# Mutating a minibinder against an Arcobacteraceae acyl-CoA thioesterase

This site on an Arcobacteraceae acyl-CoA thioesterase poses a mixed chemical problem: a strand offers backbone hydrogen bonds, while the neighboring helical surface intersperses nonpolar side chains with charged and polar ones. Every structure and binding effect here was computed rather than measured.

Target sequence: MAKEKRDLPTKVKLTMLMTPSMANFSGVNVHGGEILKLLDQVAYACATQYCKTYVVTLSSDLVLFKNPIKVGSLVTFKAKINYTGTTSMEIGIKVISTDVKTKEKIHTNTCYFTMISVDENMKPKPVPKYIPITKKEKQRYKGALKRRKFRENLQNKS

Starting binder, 64 residues: SKLEVPVSDGIRITFSLDDEDGWVEIEVSMSESATKSELEKMKKKFVKPLFKFFEFLEKERKKR

Predicted structure:
Amino acid sequence: MAKEKRDLPTKVKLTMLMTPSMANFSGVNVHGGEILKLLDQVAYACATQYCKTYVVTLSSDLVLFKNPIKVGSLVTFKAKINYTGTTSMEIGIKVISTDVKTKEKIHTNTCYFTMISVDENMKPKPVPKYIPITKKEKQRYKGALKRRKFRENLQNKS
Amino acid sequence: SKLEVPVSDGIRITFSLDDEDGWVEIEVSMSESATKSELEKMKKKFVKPLFKFFEFLEKERKKR
């Protein structure tokens, strides 16, 4: 009973080798656009499994590429539902790069996407309310609320 | 509890439920020389098998 699984799935991870075709001009680092596309796809997968509808990306919060991701590394994108509004979901994605030769793992960044559930006419559709249960889920939920208020303040002050 | 989707001769997508923490895992397995064209095909074919796997997981959750 204490270990009973949540009714709706909230977590997805994608693991993928970074190939030479994904390189930027340096030839050794993965192009940022390739990473952004994969982030959007993982955010989509996480959101759509939760709400069971098509979803569209409303926004992504600032994505900082503090540590370059190298071609040839094995990259894992760990996505979780952090928060739901009426039709929206914030997806948090942790990105971990693994060197396949040394097995060293580096947390390269964490990103946040706001996804909107839509119907067949591209109109917003209500999503099930996400209720955080564990301490970490509650922390991520609170962080998502702060980011939402920050985004709202930026839009109002521009 | 796996679903394997061949995208091309060199690329396969595997969907699984990995542990008691409830992670849905998506693994893209590639040959040594997977091309950019094959990668784009993988990205375009992502959604339909994803929904199929989520339906499988929902049926498993209703068993008690």

Initially, the binder's third strand paired with target Lys11 to Thr15, and its helix lay across the target surface from Glu34 to Tyr54. A script chose the mutations, and each design was built on and compared with the current lead.

## Design 1: Val24Thr + Met30Val

Predicted binding was greatly improved, and this design became the current lead. On the binder's pairing strand, Thr24 kept its backbone bonds to target Lys11 and Lys13, packed against Val12, and hydrogen-bonded to Gln49, which valine had only touched. Val30, like methionine, contacted target Met16 and Thr19. Binder Val28 and Phe46 also reached target Leu14. The new hydroxyl and valine's preference for strands were both plausible contributors.

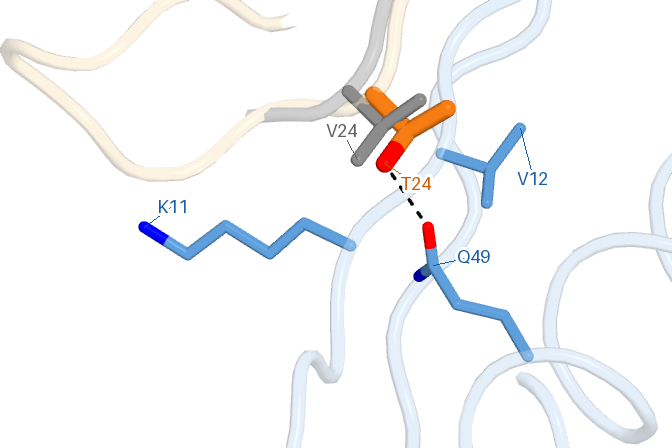
Val24Thr beside target Lys11, Val12 and Gln49, with the old side chain gray, the new one orange and target residues blue. These views use one predicted model apiece and draw its polar contacts as dashes; the text follows the consensus of the predictions, so the two can differ.

## Design 2: Ile26Phe + Glu32Met + Lys36Ala + Phe51Leu

This design ranked far worse, yielding no reliable complex, and was dropped. In the lead, binder Ile26 sat against target Val12 and Leu14, Glu32 grazed the Pro20 region, Lys36 touched Ser21, and Phe51 met Tyr44 and Tyr54. A ring at 26 may have crowded the paired strands, though no mutation was isolated.

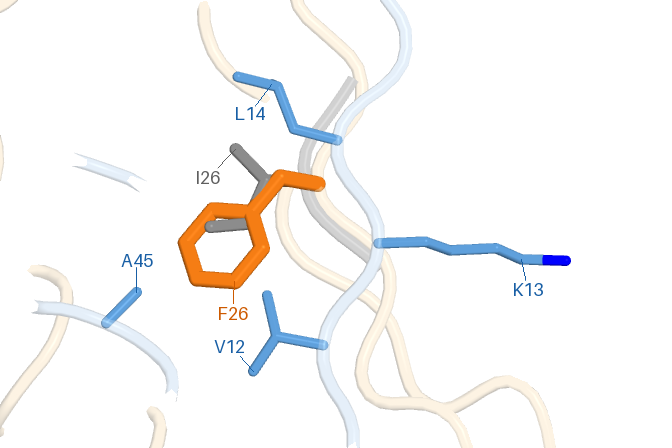
Ile26Phe with target Val12, Lys13, Leu14 and Ala45.

## Design 3: Val30Phe

The variant was predicted to bind much more weakly, so valine stayed. Phe30 still contacted target Met16 and Thr19, and binder Leu39 gained Thr19. However, binder Val28 lost target Leu14, and Phe46 lost target Ala45. The rigid ring at the strand's end probably disturbed packing farther along the interface.

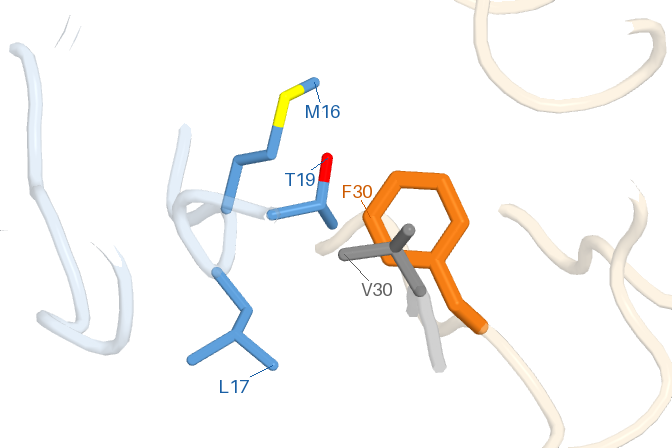
Val30Phe with target Met16, Leu17 and Thr19.

## Design 4: Lys43Tyr

This substitution was computed to be favorable and was carried forward. In the binder helix, Lys43 had lain against target Lys37, a like charge. Tyrosine kept that contact, added packing on target Leu38, and hydrogen-bonded to Glu34 and, through a backbone contact, Gln41. A neutral ring with a polar tip seemed suited to this mixed patch.

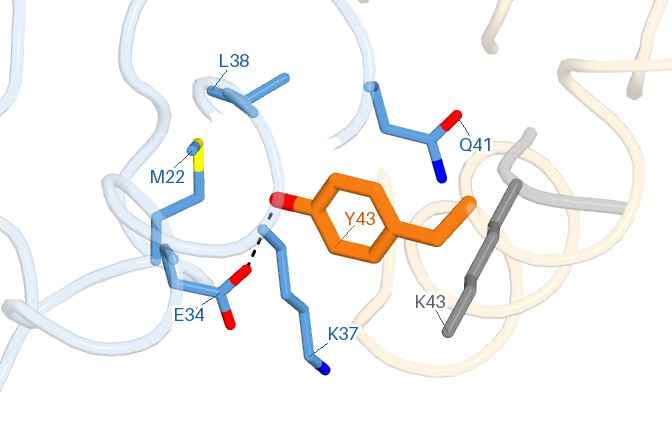
Lys43Tyr among target Met22, Glu34, Lys37, Leu38 and Gln41.

## Design 5: Leu17Tyr + Leu39Ile + Leu50Phe + Phe54Leu

The combination scored above the current lead and replaced it. Along the binder helix, position 39 shifted from target Ser21 to the more hydrophobic Met22. Phe50 kept target Ala45 and traded Tyr44 for Thr48 and Gln49, while the smaller Leu54 kept Gln49 but released Thr48. Tyr17, on the second strand, made a new, faint contact with target Pro9. Redistributed helix packing may have helped, but the contributions could not be separated.

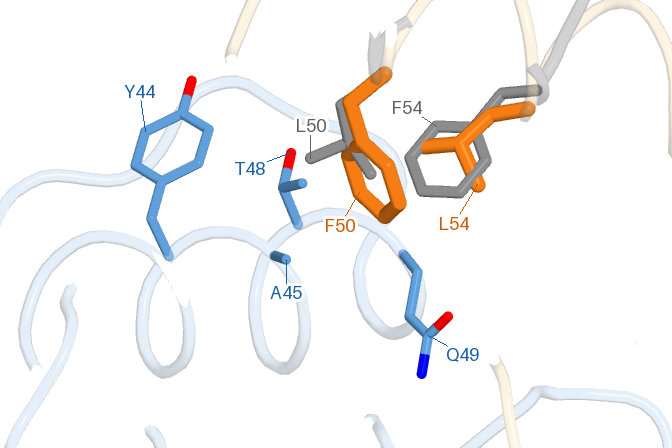
Leu50Phe + Phe54Leu facing target Tyr44, Ala45, Thr48 and Gln49.

## Design 6: Glu32Tyr + Phe50Leu + Phe51Leu

Predicted binding was improved, making this the current lead. In a binder loop, Tyr32 packed against target Pro20, which glutamate had only brushed; aromatic rings often stack well on proline. The restored Leu50 returned to target Tyr44 and Ala45. Leu51 gave up phenylalanine's packing on target Tyr44 and Tyr54, merely skimming Tyr44 and Thr48. The loop contact may have outweighed that loss, although it was not tested alone.

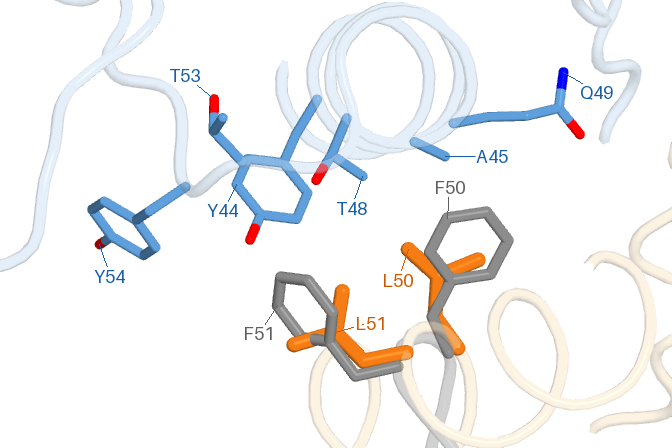
Phe50Leu + Phe51Leu near target Tyr44, Ala45, Thr48, Gln49, Thr53 and Tyr54.

## Design 7: Met42Phe + Arg64Gln

The pair scored far below the lead and was discarded, with no dependable binding arrangement. Binder Met42 had rested on target Met16 from the helix, whereas the terminal Arg64 had no stable target contact. These contacts did not establish why the loss was so large.

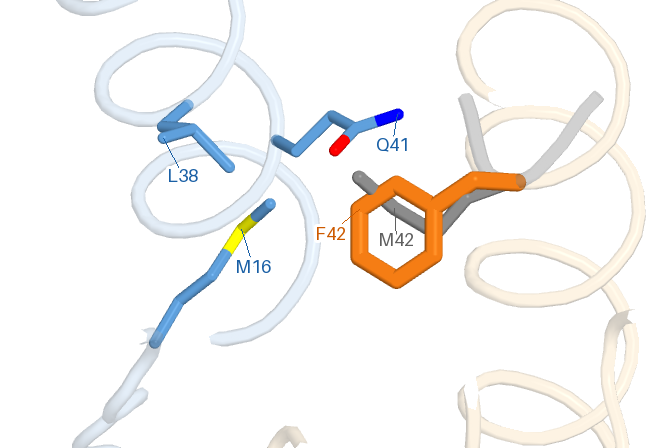
Met42Phe laid onto the earlier design's pose, near target Met16, Leu38 and Gln41.

## Design 8: Ser37Glu

Predicted binding was essentially unchanged, and the lead stood. Neither side chain at this binder helix position engaged the target steadily, so the added charge apparently had no partner.

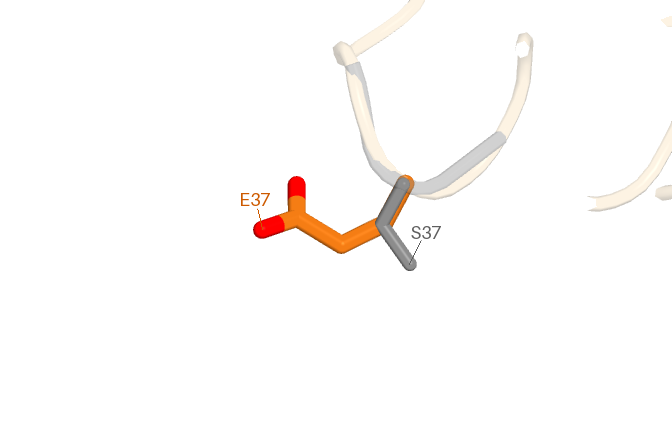
Ser37Glu, with no target residue close enough to be drawn.

## Design 9: Asp19Glu + Glu58Asp

This design ranked level with the lead and was not kept. Binder loop position 19 remained out of steady contact. On the helix, Asp58 preserved glutamate's packing and salt bridge with target Lys52, whose flexibility probably accommodated the shorter acid.

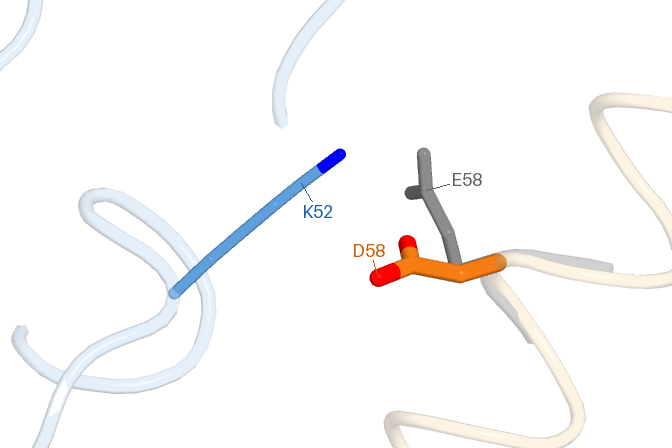
Glu58Asp beside target Lys52.

## Design 10: Ala34Leu + Phe46Tyr + Leu54Ile + Arg61Ala

These mutations were computed to be strongly unfavorable and were dropped; no trustworthy pose emerged. Previously, binder Ala34 had made a backbone hydrogen bond with target Ser21, Phe46 had packed on Leu14 and Gln41, Leu54 had met Thr48 and Gln49, and Arg61 had sat near the like-charged Lys52. A buried hydroxyl at 46, loop crowding at 34 or beta branching in the helix at 54 could each have contributed.

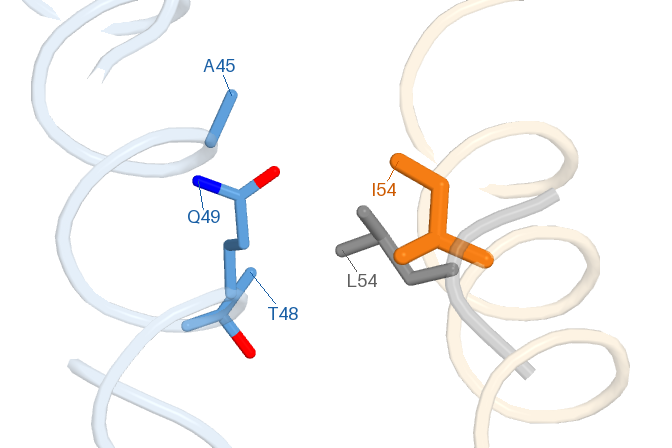
Leu54Ile laid onto the earlier design's pose, near target Ala45, Thr48 and Gln49.

## Design 11: Glu25Thr + Ser31Ala + Met42Phe

Predicted binding stayed about the same, leaving the lead in place. Binder Thr25 still touched target Lys13 but lost the salt bridge, and Ala31 grazed Thr19 as serine had. Phe42 added target Leu38 to its Met16 contact, while binder Phe46 lost target Leu14, perhaps an even trade. Phenylalanine at 42 was thus tolerable here, so it alone did not readily explain design 7.

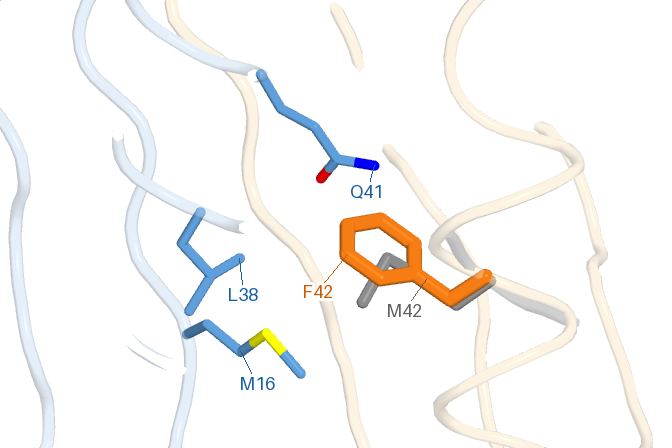
Met42Phe with target Met16, Leu38 and Gln41.

## Design 12: Glu25Thr + Lys36Arg

The variant scored alongside the lead and was not adopted. Binder position 25 again lost its salt bridge to target Lys13. Near the start of the helix, Arg36 replaced lysine's packing on target Ser21 with a hydrogen bond to that residue's backbone and a salt bridge to Glu34.

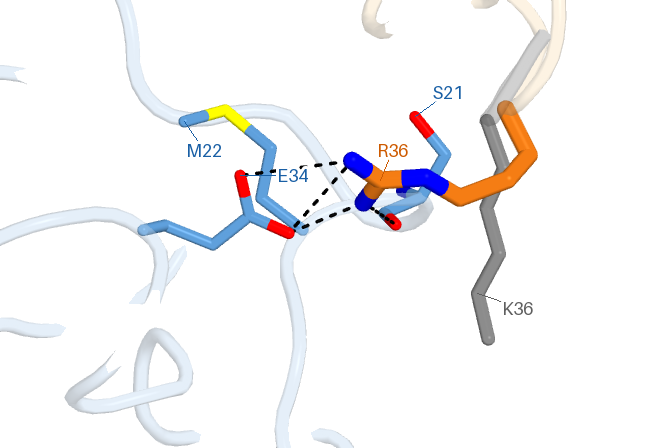
Lys36Arg near target Ser21, Met22 and Glu34.

## Design 13: Lys36Arg + Glu58Asp

This pairing was computed to be neutral, and the lead was retained. Binder Arg36 again bonded to target Ser21 and Glu34, while Asp58 kept the salt bridge to Lys52 without the packing. Arginine's extra bonds brought no evident gain, possibly because they competed with water.

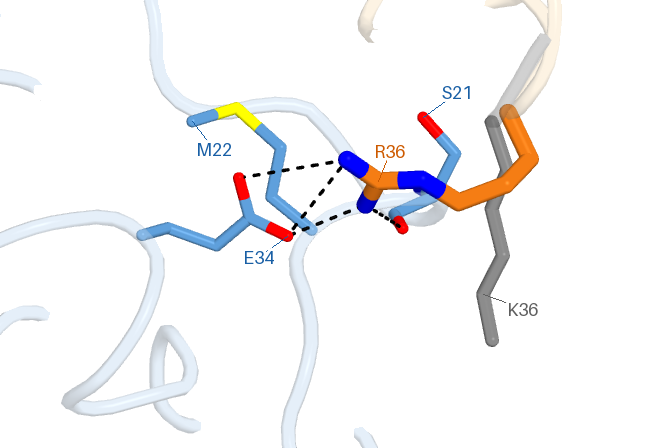
Lys36Arg with target Ser21, Met22 and Glu34.

## Design 14: Val28His + Glu40His

Predicted binding was little changed, so neither mutation was kept. Binder His28 retained valine's strand pairing with target Thr15 and packing on Leu14 and Met16, adding a hydrogen bond to Gln41. His40 shed both the salt bridge to target Lys37 and the repulsion from Glu34. Binder Ile39 gained target Met16, but Tyr43 lost its bond to Gln41 and Phe46 lost Leu14. Gains and losses may have cancelled.

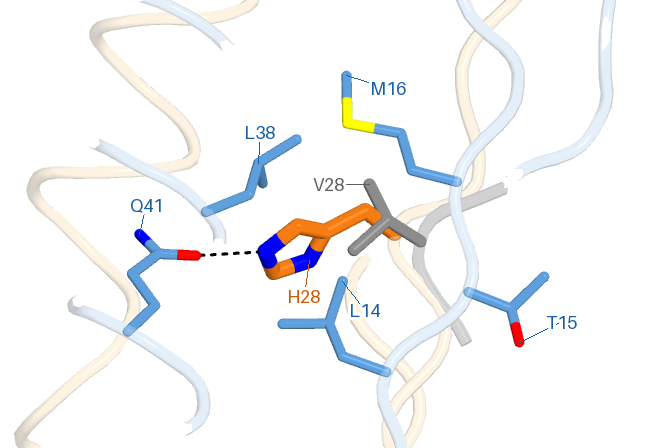
Val28His among target Leu14, Thr15, Met16, Leu38 and Gln41.

## Design 15: Glu25Thr

Alone, this mutation ranked about equal to the lead, which remained. Binder Thr25 packed on target Lys13 without glutamate's salt bridge, indicating that this charge pair contributed little to predicted binding.

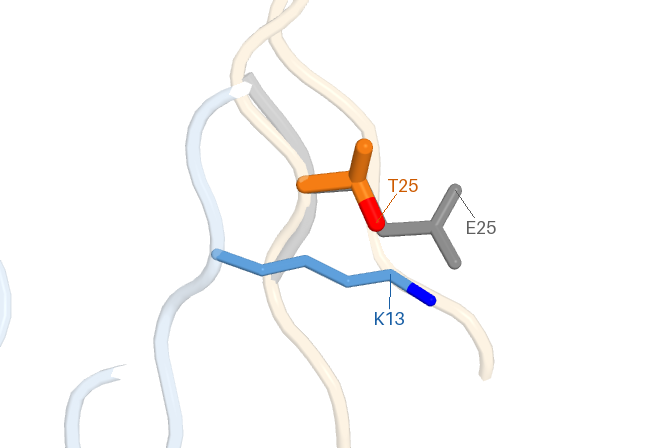
Glu25Thr beside target Lys13.

## Design 16: Ile26Gln + Glu40Asp + Tyr43His

The design was predicted to bind far more weakly, had no credible docked structure, and was set aside. Glutamine put a polar amide where binder Ile26 had met target Val12 and Leu14. Aspartate shortened the partner of target Lys37, and histidine shrank the ring that had spanned target Glu34 to Gln41. Lost hydrophobic packing was a plausible but unisolated cause.

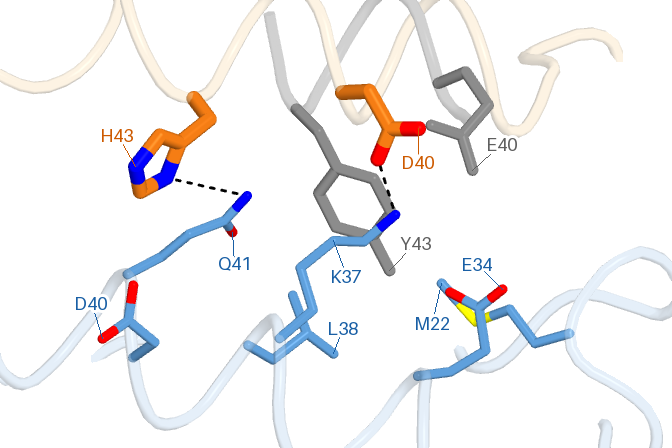
Tyr43His + Glu40Asp near target Met22, Glu34, Lys37, Leu38, Asp40 and Gln41.

## Design 17: Thr24Asp + Glu25Asp + Ile26Ala + Tyr32Asn

Predicted binding was sharply reduced, the placement became uncertain, and the lead stood. The mutations removed binder side chains that had contacted target Gln49, Lys13, Val12, Leu14 and Pro20. Aspartate favors strands poorly and alanine fills little space, so the strand pairing may have been undermined.

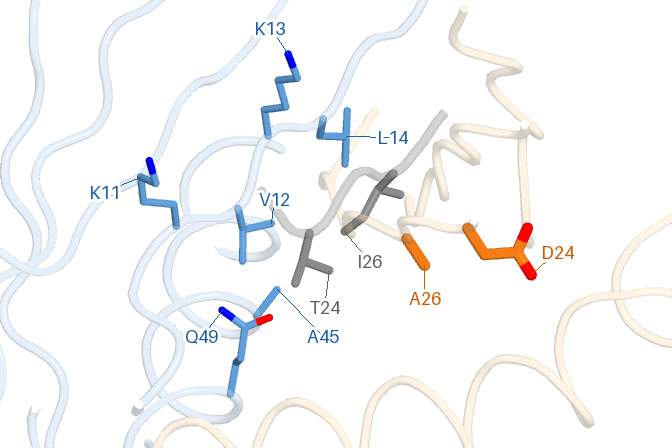
Thr24Asp + Ile26Ala laid onto the earlier design's pose, near target Lys11 to Leu14, Ala45 and Gln49.

## Design 18: Glu27Asn + Tyr43Phe + Val47Gly

This variant ranked worse and was not kept. Binder position 27 only skimmed target Thr15 in either form. Phe43 packed on target Lys37, Leu38 and Gln41 but lacked tyrosine's hydrogen bonds. Gly47 gave up target Tyr44, and binder Val28 lost target Leu14. The missing hydroxyl, lost packing or a glycine-loosened helix could each have mattered.

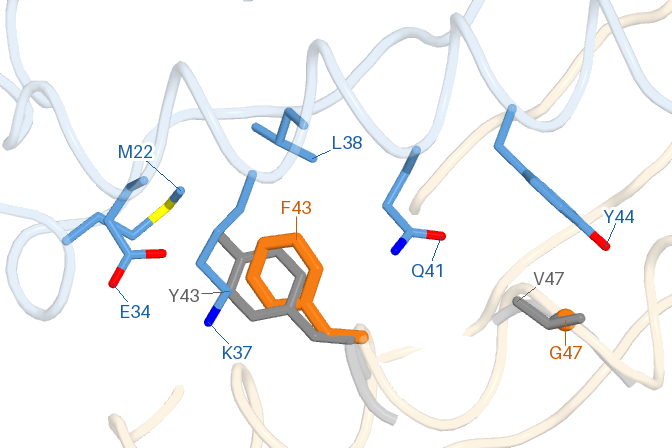
Tyr43Phe + Val47Gly near target Met22, Glu34, Lys37, Leu38, Gln41 and Tyr44.

## What the predictions favor for this target

Design 6 was the best overall, ranking far above the start with a confidently modelled interface. It carried Leu17Tyr + Val24Thr + Met30Val + Glu32Tyr + Leu39Ile + Lys43Tyr + Phe51Leu + Phe54Leu.

Final binder: SKLEVPVSDGIRITFSYDDEDGWTEIEVSVSYSATKSEIEKMYKKFVKPLLKFLEFLEKERKKR

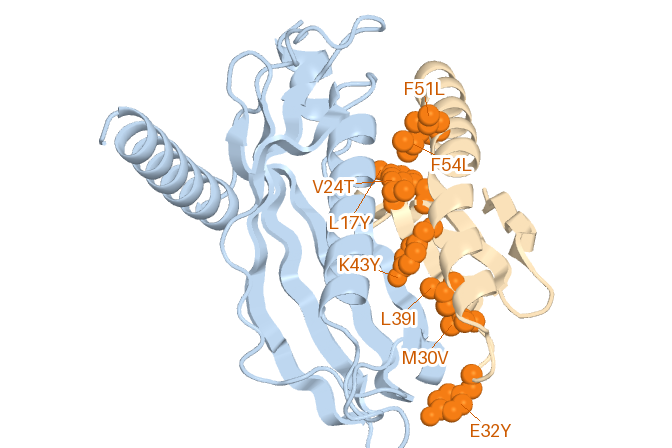
The final complex, with the target pale blue, the binder pale orange and side chains differing from the start as orange spheres.

The predictions favor a binder strand paired with target Lys11, Lys13 and Thr15. Its best version had threonine at 24 bonding to target Gln49, isoleucine at 26 against Val12 and Leu14, and compact valines at 28 and 30 against Met16. On the helix, they favor tyrosine at 43, joining packing on target Lys37 and Leu38 to a hydrogen bond with Glu34. Nonpolar binder residues at 39, 42, 46, 47, 50 and 54 and tyrosine at 32 over target Pro20 completed the surface, though their individual contributions were not isolated.

Changing salt bridges at binder positions 25, 36 and 58 offered little predicted benefit. The clearest thing to avoid was phenylalanine at 30. Replacing Ile26, putting aspartate at 24 or placing glycine at 47 also accompanied weaker predicted binding, but only alongside other mutations.